Designing a minibinder for a four helix bundle protein

How can a binder grip a mostly helical surface on which leucine, methionine and alanine lie among charged and hydrogen-bonding groups? It must cover the nonpolar patches without stranding polar atoms away from water. The target posing this problem is a four helix bundle protein from Verrucomicrobiota, and the binder has 74 residues. All structures and binding outcomes here are computed, not measured.

Target sequence: MTFDHERLNVYQRAIDFVAWSERATDDLPRALPVRDHLARAAESVPLNIAEGNGKPPGADRCRFLDIARGSALECAACLDVMEARGRMSESRVAEGKAVLVEVVSMLVGMIRANSATRVCESVGGVEYGISDNAGESKSRSTSMSKRGKVRTYPQGGVR

Starting binder: DIFDRLYEILREEGKDGSIEELLEVFLKALKEEIKDKEIFDKLKKELTAQAKEDDDPVDFFWIAMGYIDILFMR

Each variant changes the binder in the best design so far and is compared with that design.

What happens with arginine in place of Asp59 and lysine in place of Trp62? Predicted binding is reduced. In helix 4, Asp59 hydrogen-bonds to target Ser105, while Trp62 rests against target Glu102 and Met106. Arginine finds no lasting partner, and lysine forms a salt bridge with Glu102 but leaves Met106. Either loss could outweigh the new charge pair.

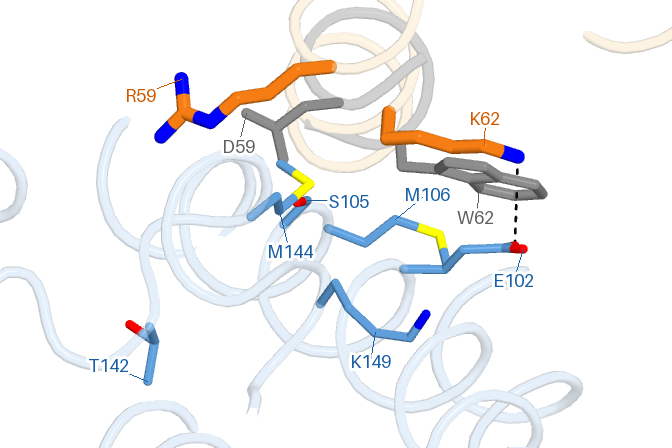
Lysine in place of Trp62 and arginine in place of Asp59 (old side chains gray, new orange), with target Glu102, Ser105 and Met106 (blue). Dashes in these pictures mark polar contacts in a single prediction; the text follows the consensus of the predictions, so the two can differ.

How do tyrosine in place of Glu46 and aspartate in place of Gly66 fare? The variant ranks far worse and cannot be placed reliably on the target. Glu46, in helix 3, had met target Ala116, and Gly66, in helix 4, had grazed target Met106, Gly109 and Met110. A carboxylate plausibly fits that nonpolar spot badly, though the tyrosine may also contribute.

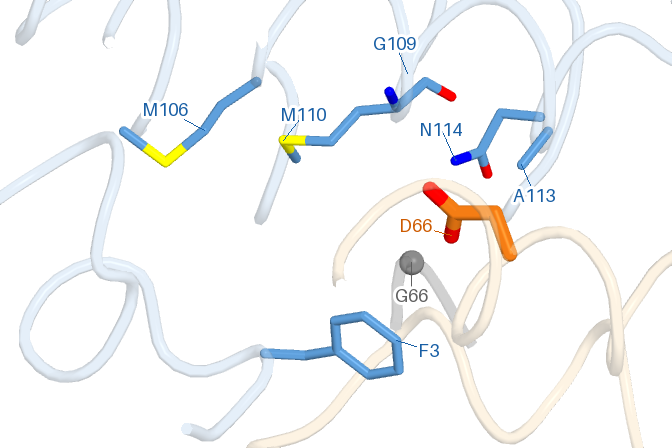
Aspartate in place of Gly66, with target Met106, Gly109 and Met110.

What about tyrosine in place of Trp62 and glutamine in place of Arg74? Predicted binding is improved, and both changes are kept. Tyrosine preserves the contacts with target Glu102 and Met106 and adds a hydrogen bond to Glu102. At the binder's tip, glutamine removes a positive charge near target Arg61, perhaps easing repulsion. Either change could be responsible.

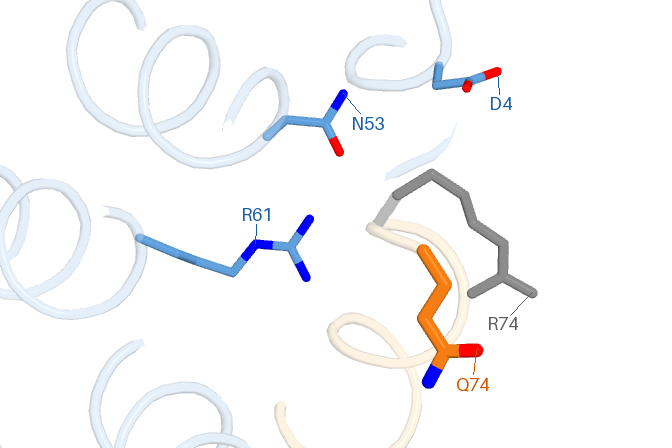
Glutamine in place of Arg74, with target Asp4, Asn53 and Arg61.

Does glutamate in place of Asp56 matter? It is predicted to impair binding. Neither loop residue holds a target contact, so the cause is unclear, but the binder shifts and its Asp59 loses the hydrogen bond to target Ser105.

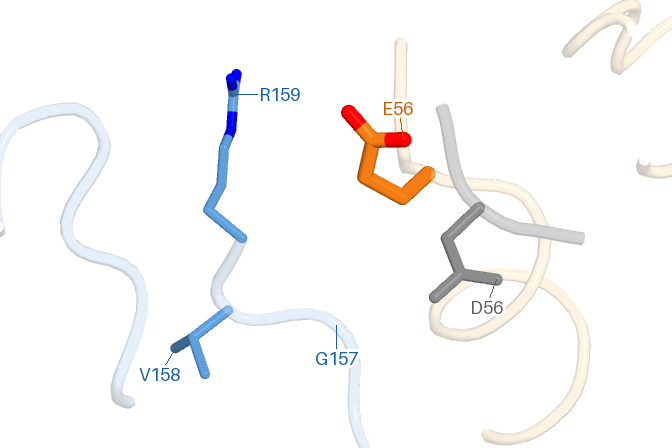
Glutamate in place of Asp56, with target Gly157, Val158 and Arg159.

What follows from serine in place of Leu43 and arginine in place of Tyr62? Predicted binding is greatly reduced. Serine gives up helix 3's leucine contacts with target Ala113 and Thr117. Arginine pairs with target Glu102, but neither it nor binder Met65 now covers target Met106. Salt bridges gained in the shifted complex seem a poor exchange for nonpolar packing.

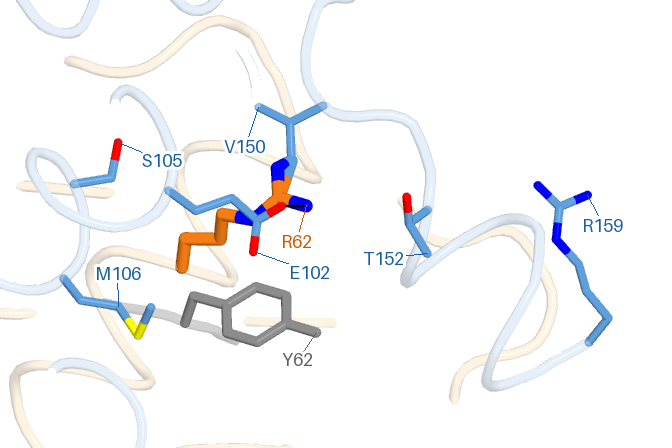
Arginine in place of Tyr62, with target Glu102, Ser105 and Met106.

What does serine in place of Tyr62 do? It ranks far worse. Serine only brushes target Glu102, Ser105 and Met106, and binder Met65 again loses Met106. This lone change suggests that position 62 needs a broad ring to span the glutamate and methionine.

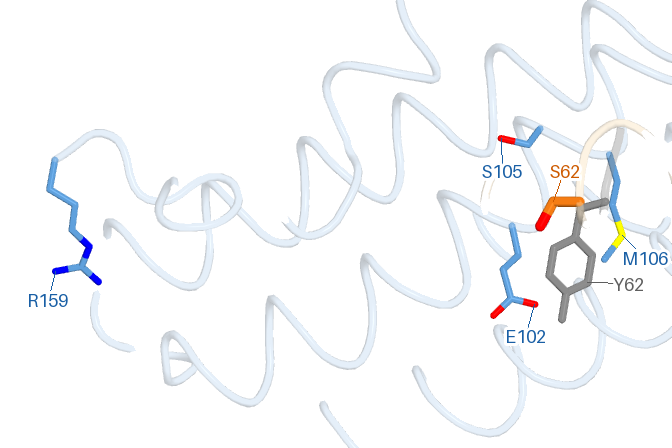
Serine in place of Tyr62, with target Glu102, Ser105 and Met106.

How do serine in place of Glu46 and alanine in place of Asp69 perform? Together they are predicted to be severely damaging, and no trustworthy bound arrangement emerges. Asp69, in helix 4, had hydrogen-bonded to the backbone of target Asn9 and Val10, which alanine's side chain cannot do. That is a likely cause, although Glu46's contact with target Ala116 is also at stake.

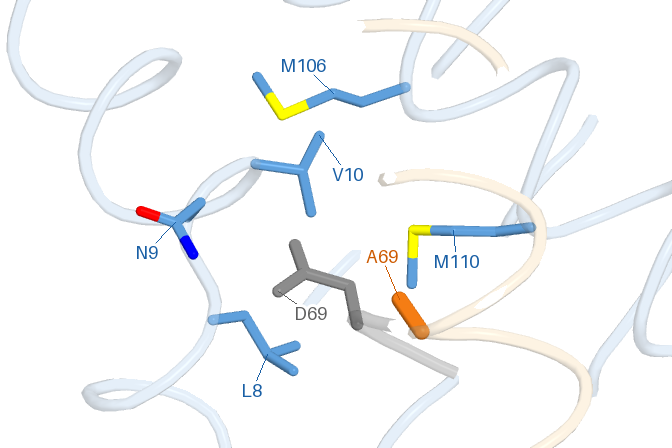
Alanine in place of Asp69, overlaid on the earlier pose, with target Leu8, Asn9 and Val10.

What comes of leucine in place of Lys42 and alanine in place of Phe72? The variant ranks worse. Leucine keeps helix 3's contact with target Cys120, but removing the ring from helix 4 forfeits packing against target Arg7. Binder Met73 also slips off target Leu65, so lost surface contact may explain the result.

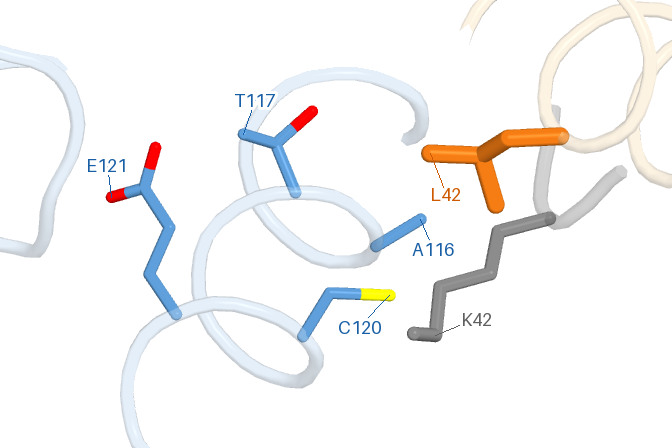
Leucine in place of Lys42, with target Ala116 and Cys120.

What if leucine in place of Lys42 accompanies alanine in place of Leu43? The pair is predicted to diminish binding. Position 42 moves from target Cys120 to Ala116, while alanine falls short of target Ala113 and Thr117. Shortening Leu43 is a plausible cause, but Leu42 could share the blame.

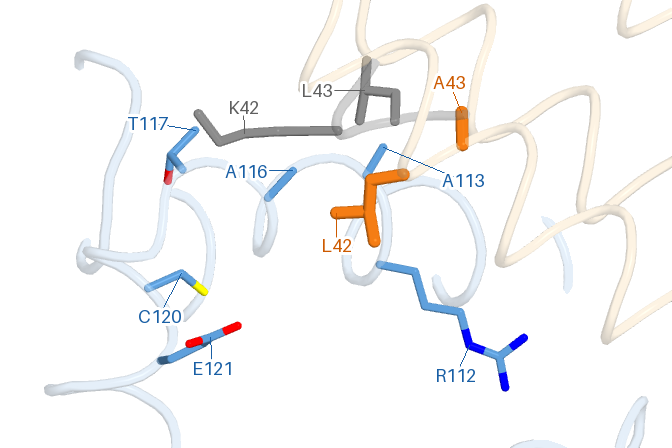
Leucine in place of Lys42 and alanine in place of Leu43, with target Ala113, Ala116 and Thr117.

How does threonine in place of Phe3 compare? Predicted binding is essentially unchanged, and Phe3 stays. Helix 1's contact with target Asn9 fades, binder Tyr62 loses its hydrogen bond to target Glu102, and binder Met73 leaves target Leu65. None of these particular contacts seems indispensable.

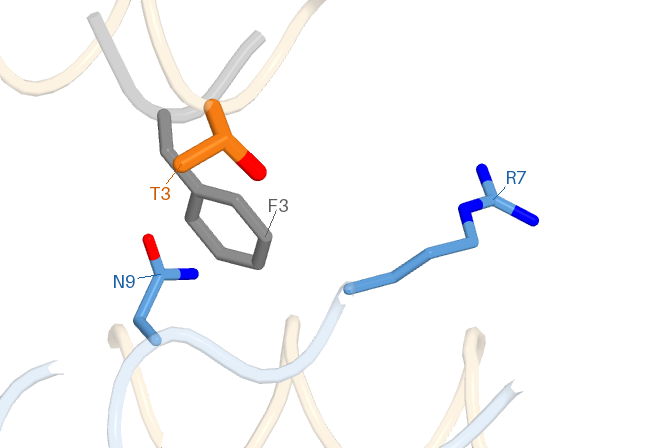
Threonine in place of Phe3, with target Arg7 and Asn9.

What is the effect of methionine in place of Ile39 and arginine in place of Glu53? Predicted binding is reduced. Both lie in helix 3. Methionine gains fuller contact with target Thr117, but arginine replaces a salt bridge to target Arg112 with neighbouring positive charges, whose repulsion probably outweighs that gain.

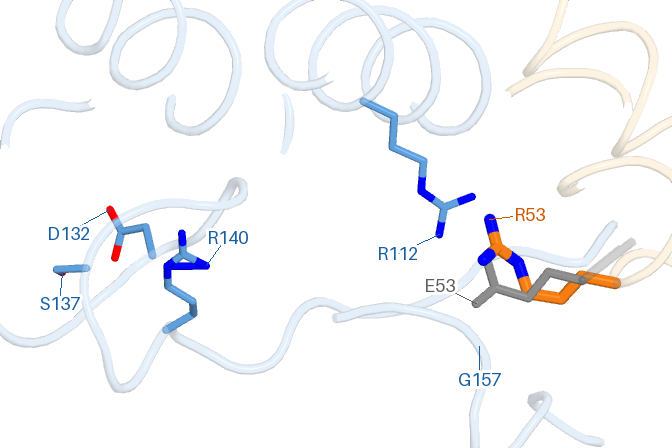
Arginine in place of Glu53, with target Arg112.

Where do tryptophan in place of Tyr62 and serine in place of Met73 leave the design? It ranks far worse. Met73, ending helix 4, had nestled among target Leu8, Gly52, Asn53, Arg61, Leu65 and Met110, whereas serine retains only Leu8. Tryptophan still covers target Glu102 and Met106, making the vacated pocket the likelier cause.

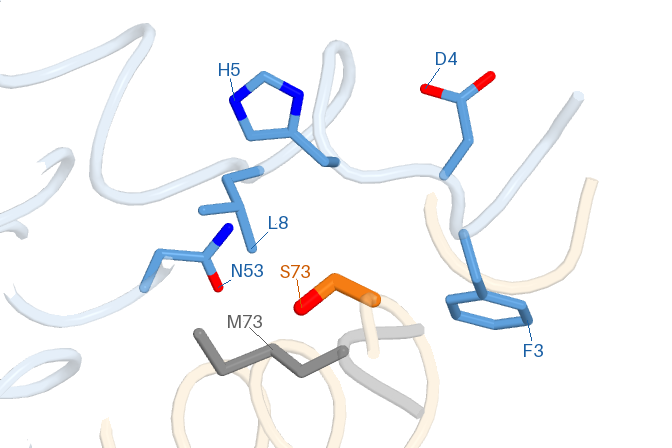
Serine in place of Met73, with the old binder overlaid on the new pose, beside target Leu8 and Asn53.

And histidine in place of Asp54 with glycine in place of Met73? Predicted binding is sharply reduced, and the binder's position becomes uncertain. Asp54 sits in a loop without a stable target partner, while glycine has no side chain to fill Met73's pocket. Suspicion again falls on losing the methionine, though that change is not isolated.

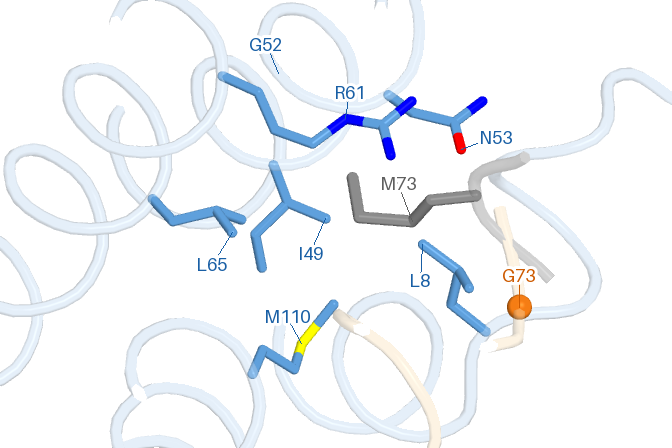
Glycine in place of Met73, overlaid on the earlier pose, with target Leu8, Leu65 and Met110.

What does phenylalanine in place of Ile70 bring? It is predicted to boost binding and is carried forward. This helix 4 position keeps target Ala113 and Asn114 and trades Met110 for Thr117. The larger ring may cover this stretch of helix better, even though binder Tyr67 loses target Arg112 as the complex adjusts.

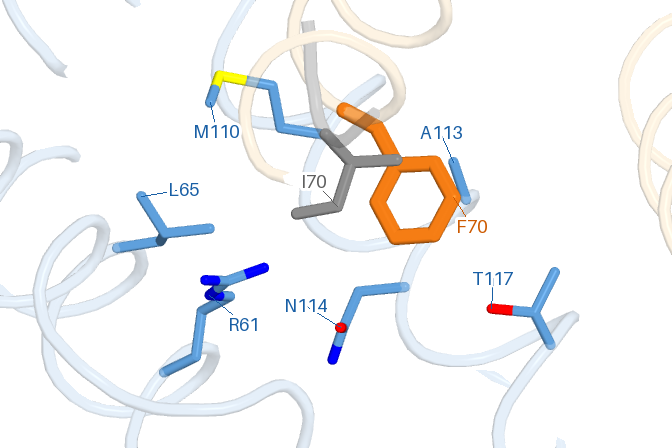
Phenylalanine in place of Ile70, with target Met110, Ala113, Asn114 and Thr117.

How do alanine in place of Glu46 and glutamine in place of Asp69 fare? The variant ranks better, and both changes are retained. Alanine only skims target Ala116. Glutamine gives up target Leu8 and a side-chain hydrogen bond to target Asn9, but keeps the backbone bonds to Asn9 and Val10, and its neutral amide may be easier to bury. Binder Tyr7 now hydrogen-bonds to Asn9, and binder Tyr67 regains target Arg112. Neither change can take sole credit.

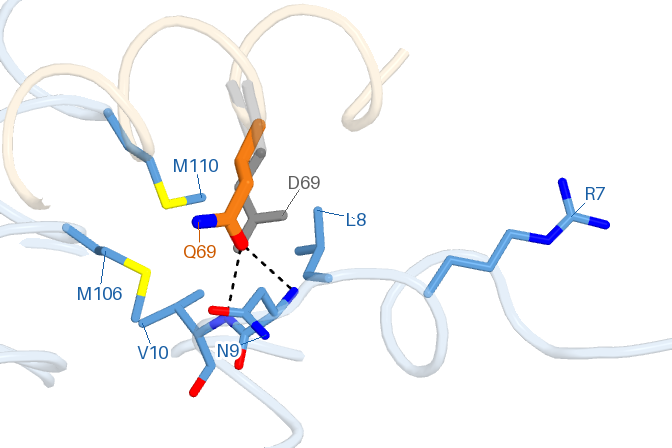
Glutamine in place of Asp69, with target Asn9, Val10 and Met110.

Does tyrosine in place of Phe3 make a difference? It is predicted to be tolerated, ranking about the same, and is not adopted. Where phenylalanine grazes target Arg7, tyrosine hydrogen-bonds to that residue's backbone and leans on target Asn9. The new bond may merely replace one with water.

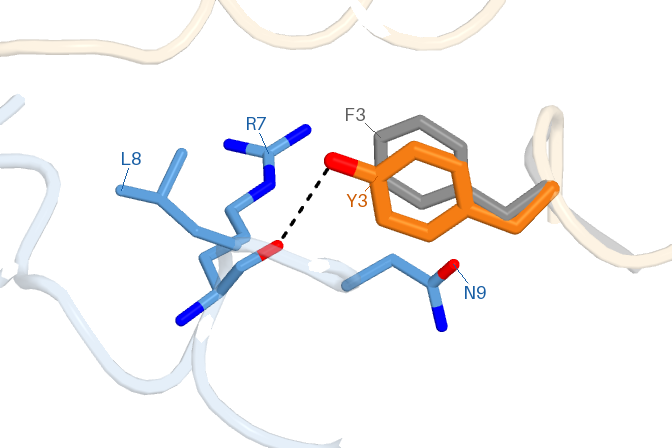
Tyrosine in place of Phe3, with target Arg7, Leu8 and Asn9.

What results from valine in place of Ile63 and tyrosine in place of Leu71? These helix 4 changes are predicted to impair binding greatly. Valine keeps the contact with target Ser105, and tyrosine scarcely reaches the target, where leucine had no regular partner. The binder shifts, however, pulling its Leu43 off target Ala113 and Thr117 and its Gln69 off target Met110.

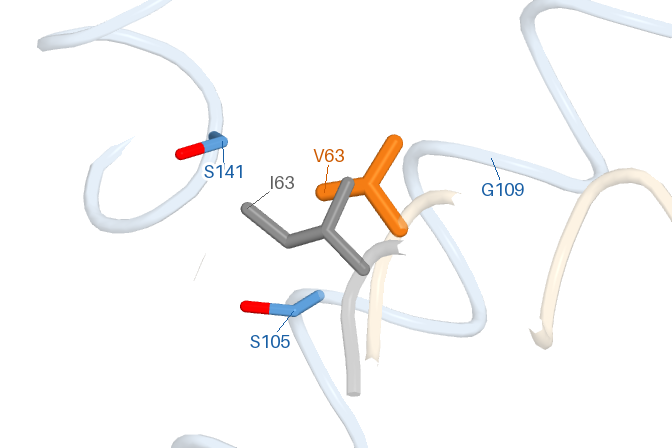
Valine in place of Ile63, with target Ser105 and Gly109.

What does tyrosine in place of Leu71 do alone? It also ranks far worse. The same Leu43 and Gln69 contacts disappear, so the tyrosine suffices without the valine. Its bulk may disturb how the binder's own helices sit together.

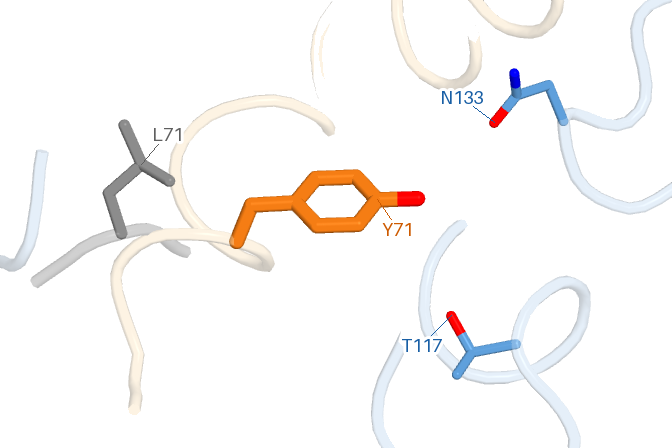
Tyrosine in place of Leu71, with target Thr117 and Asn133.

The best design overall carries Ala46, Tyr62, Gln69, Phe70 and Gln74. It ranks far better than the start, and its interface is modelled with confidence.

Final binder: DIFDRLYEILREEGKDGSIEELLEVFLKALKEEIKDKEIFDKLKKALTAQAKEDDDPVDFFYIAMGYIQFLFMQ

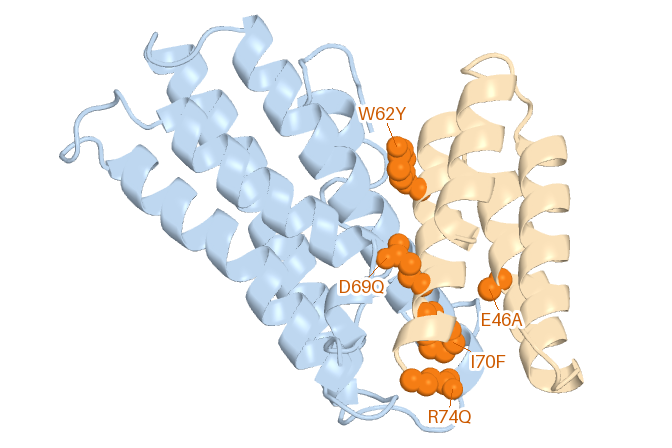
The final complex, with the target pale blue, the binder pale orange and the changed side chains as orange spheres.

What, then, does this target want? The predictions favor an interface carried by binder helix 4: an aromatic ring at 62 over target Glu102 and Met106, a hydrogen-bonding side chain at 69 for the backbone of target Asn9 and Val10, phenylalanine at 70 against target Ala113, Asn114 and Thr117, and a long nonpolar side chain at 73 among target Leu8, Leu65 and Met110. Support appears to come from binder Leu43 against target Ala113 and Thr117, binder Glu53 opposite target Arg112, and binder Asp59 at target Ser105.

They disfavor serine at binder position 62, tyrosine at 71 and glutamate at 56. Less certainly, since these changes came in pairs, they also disfavor positive charge at 53, 59 or 62, aspartate at 66, and small side chains at 43, 69, 72 or 73.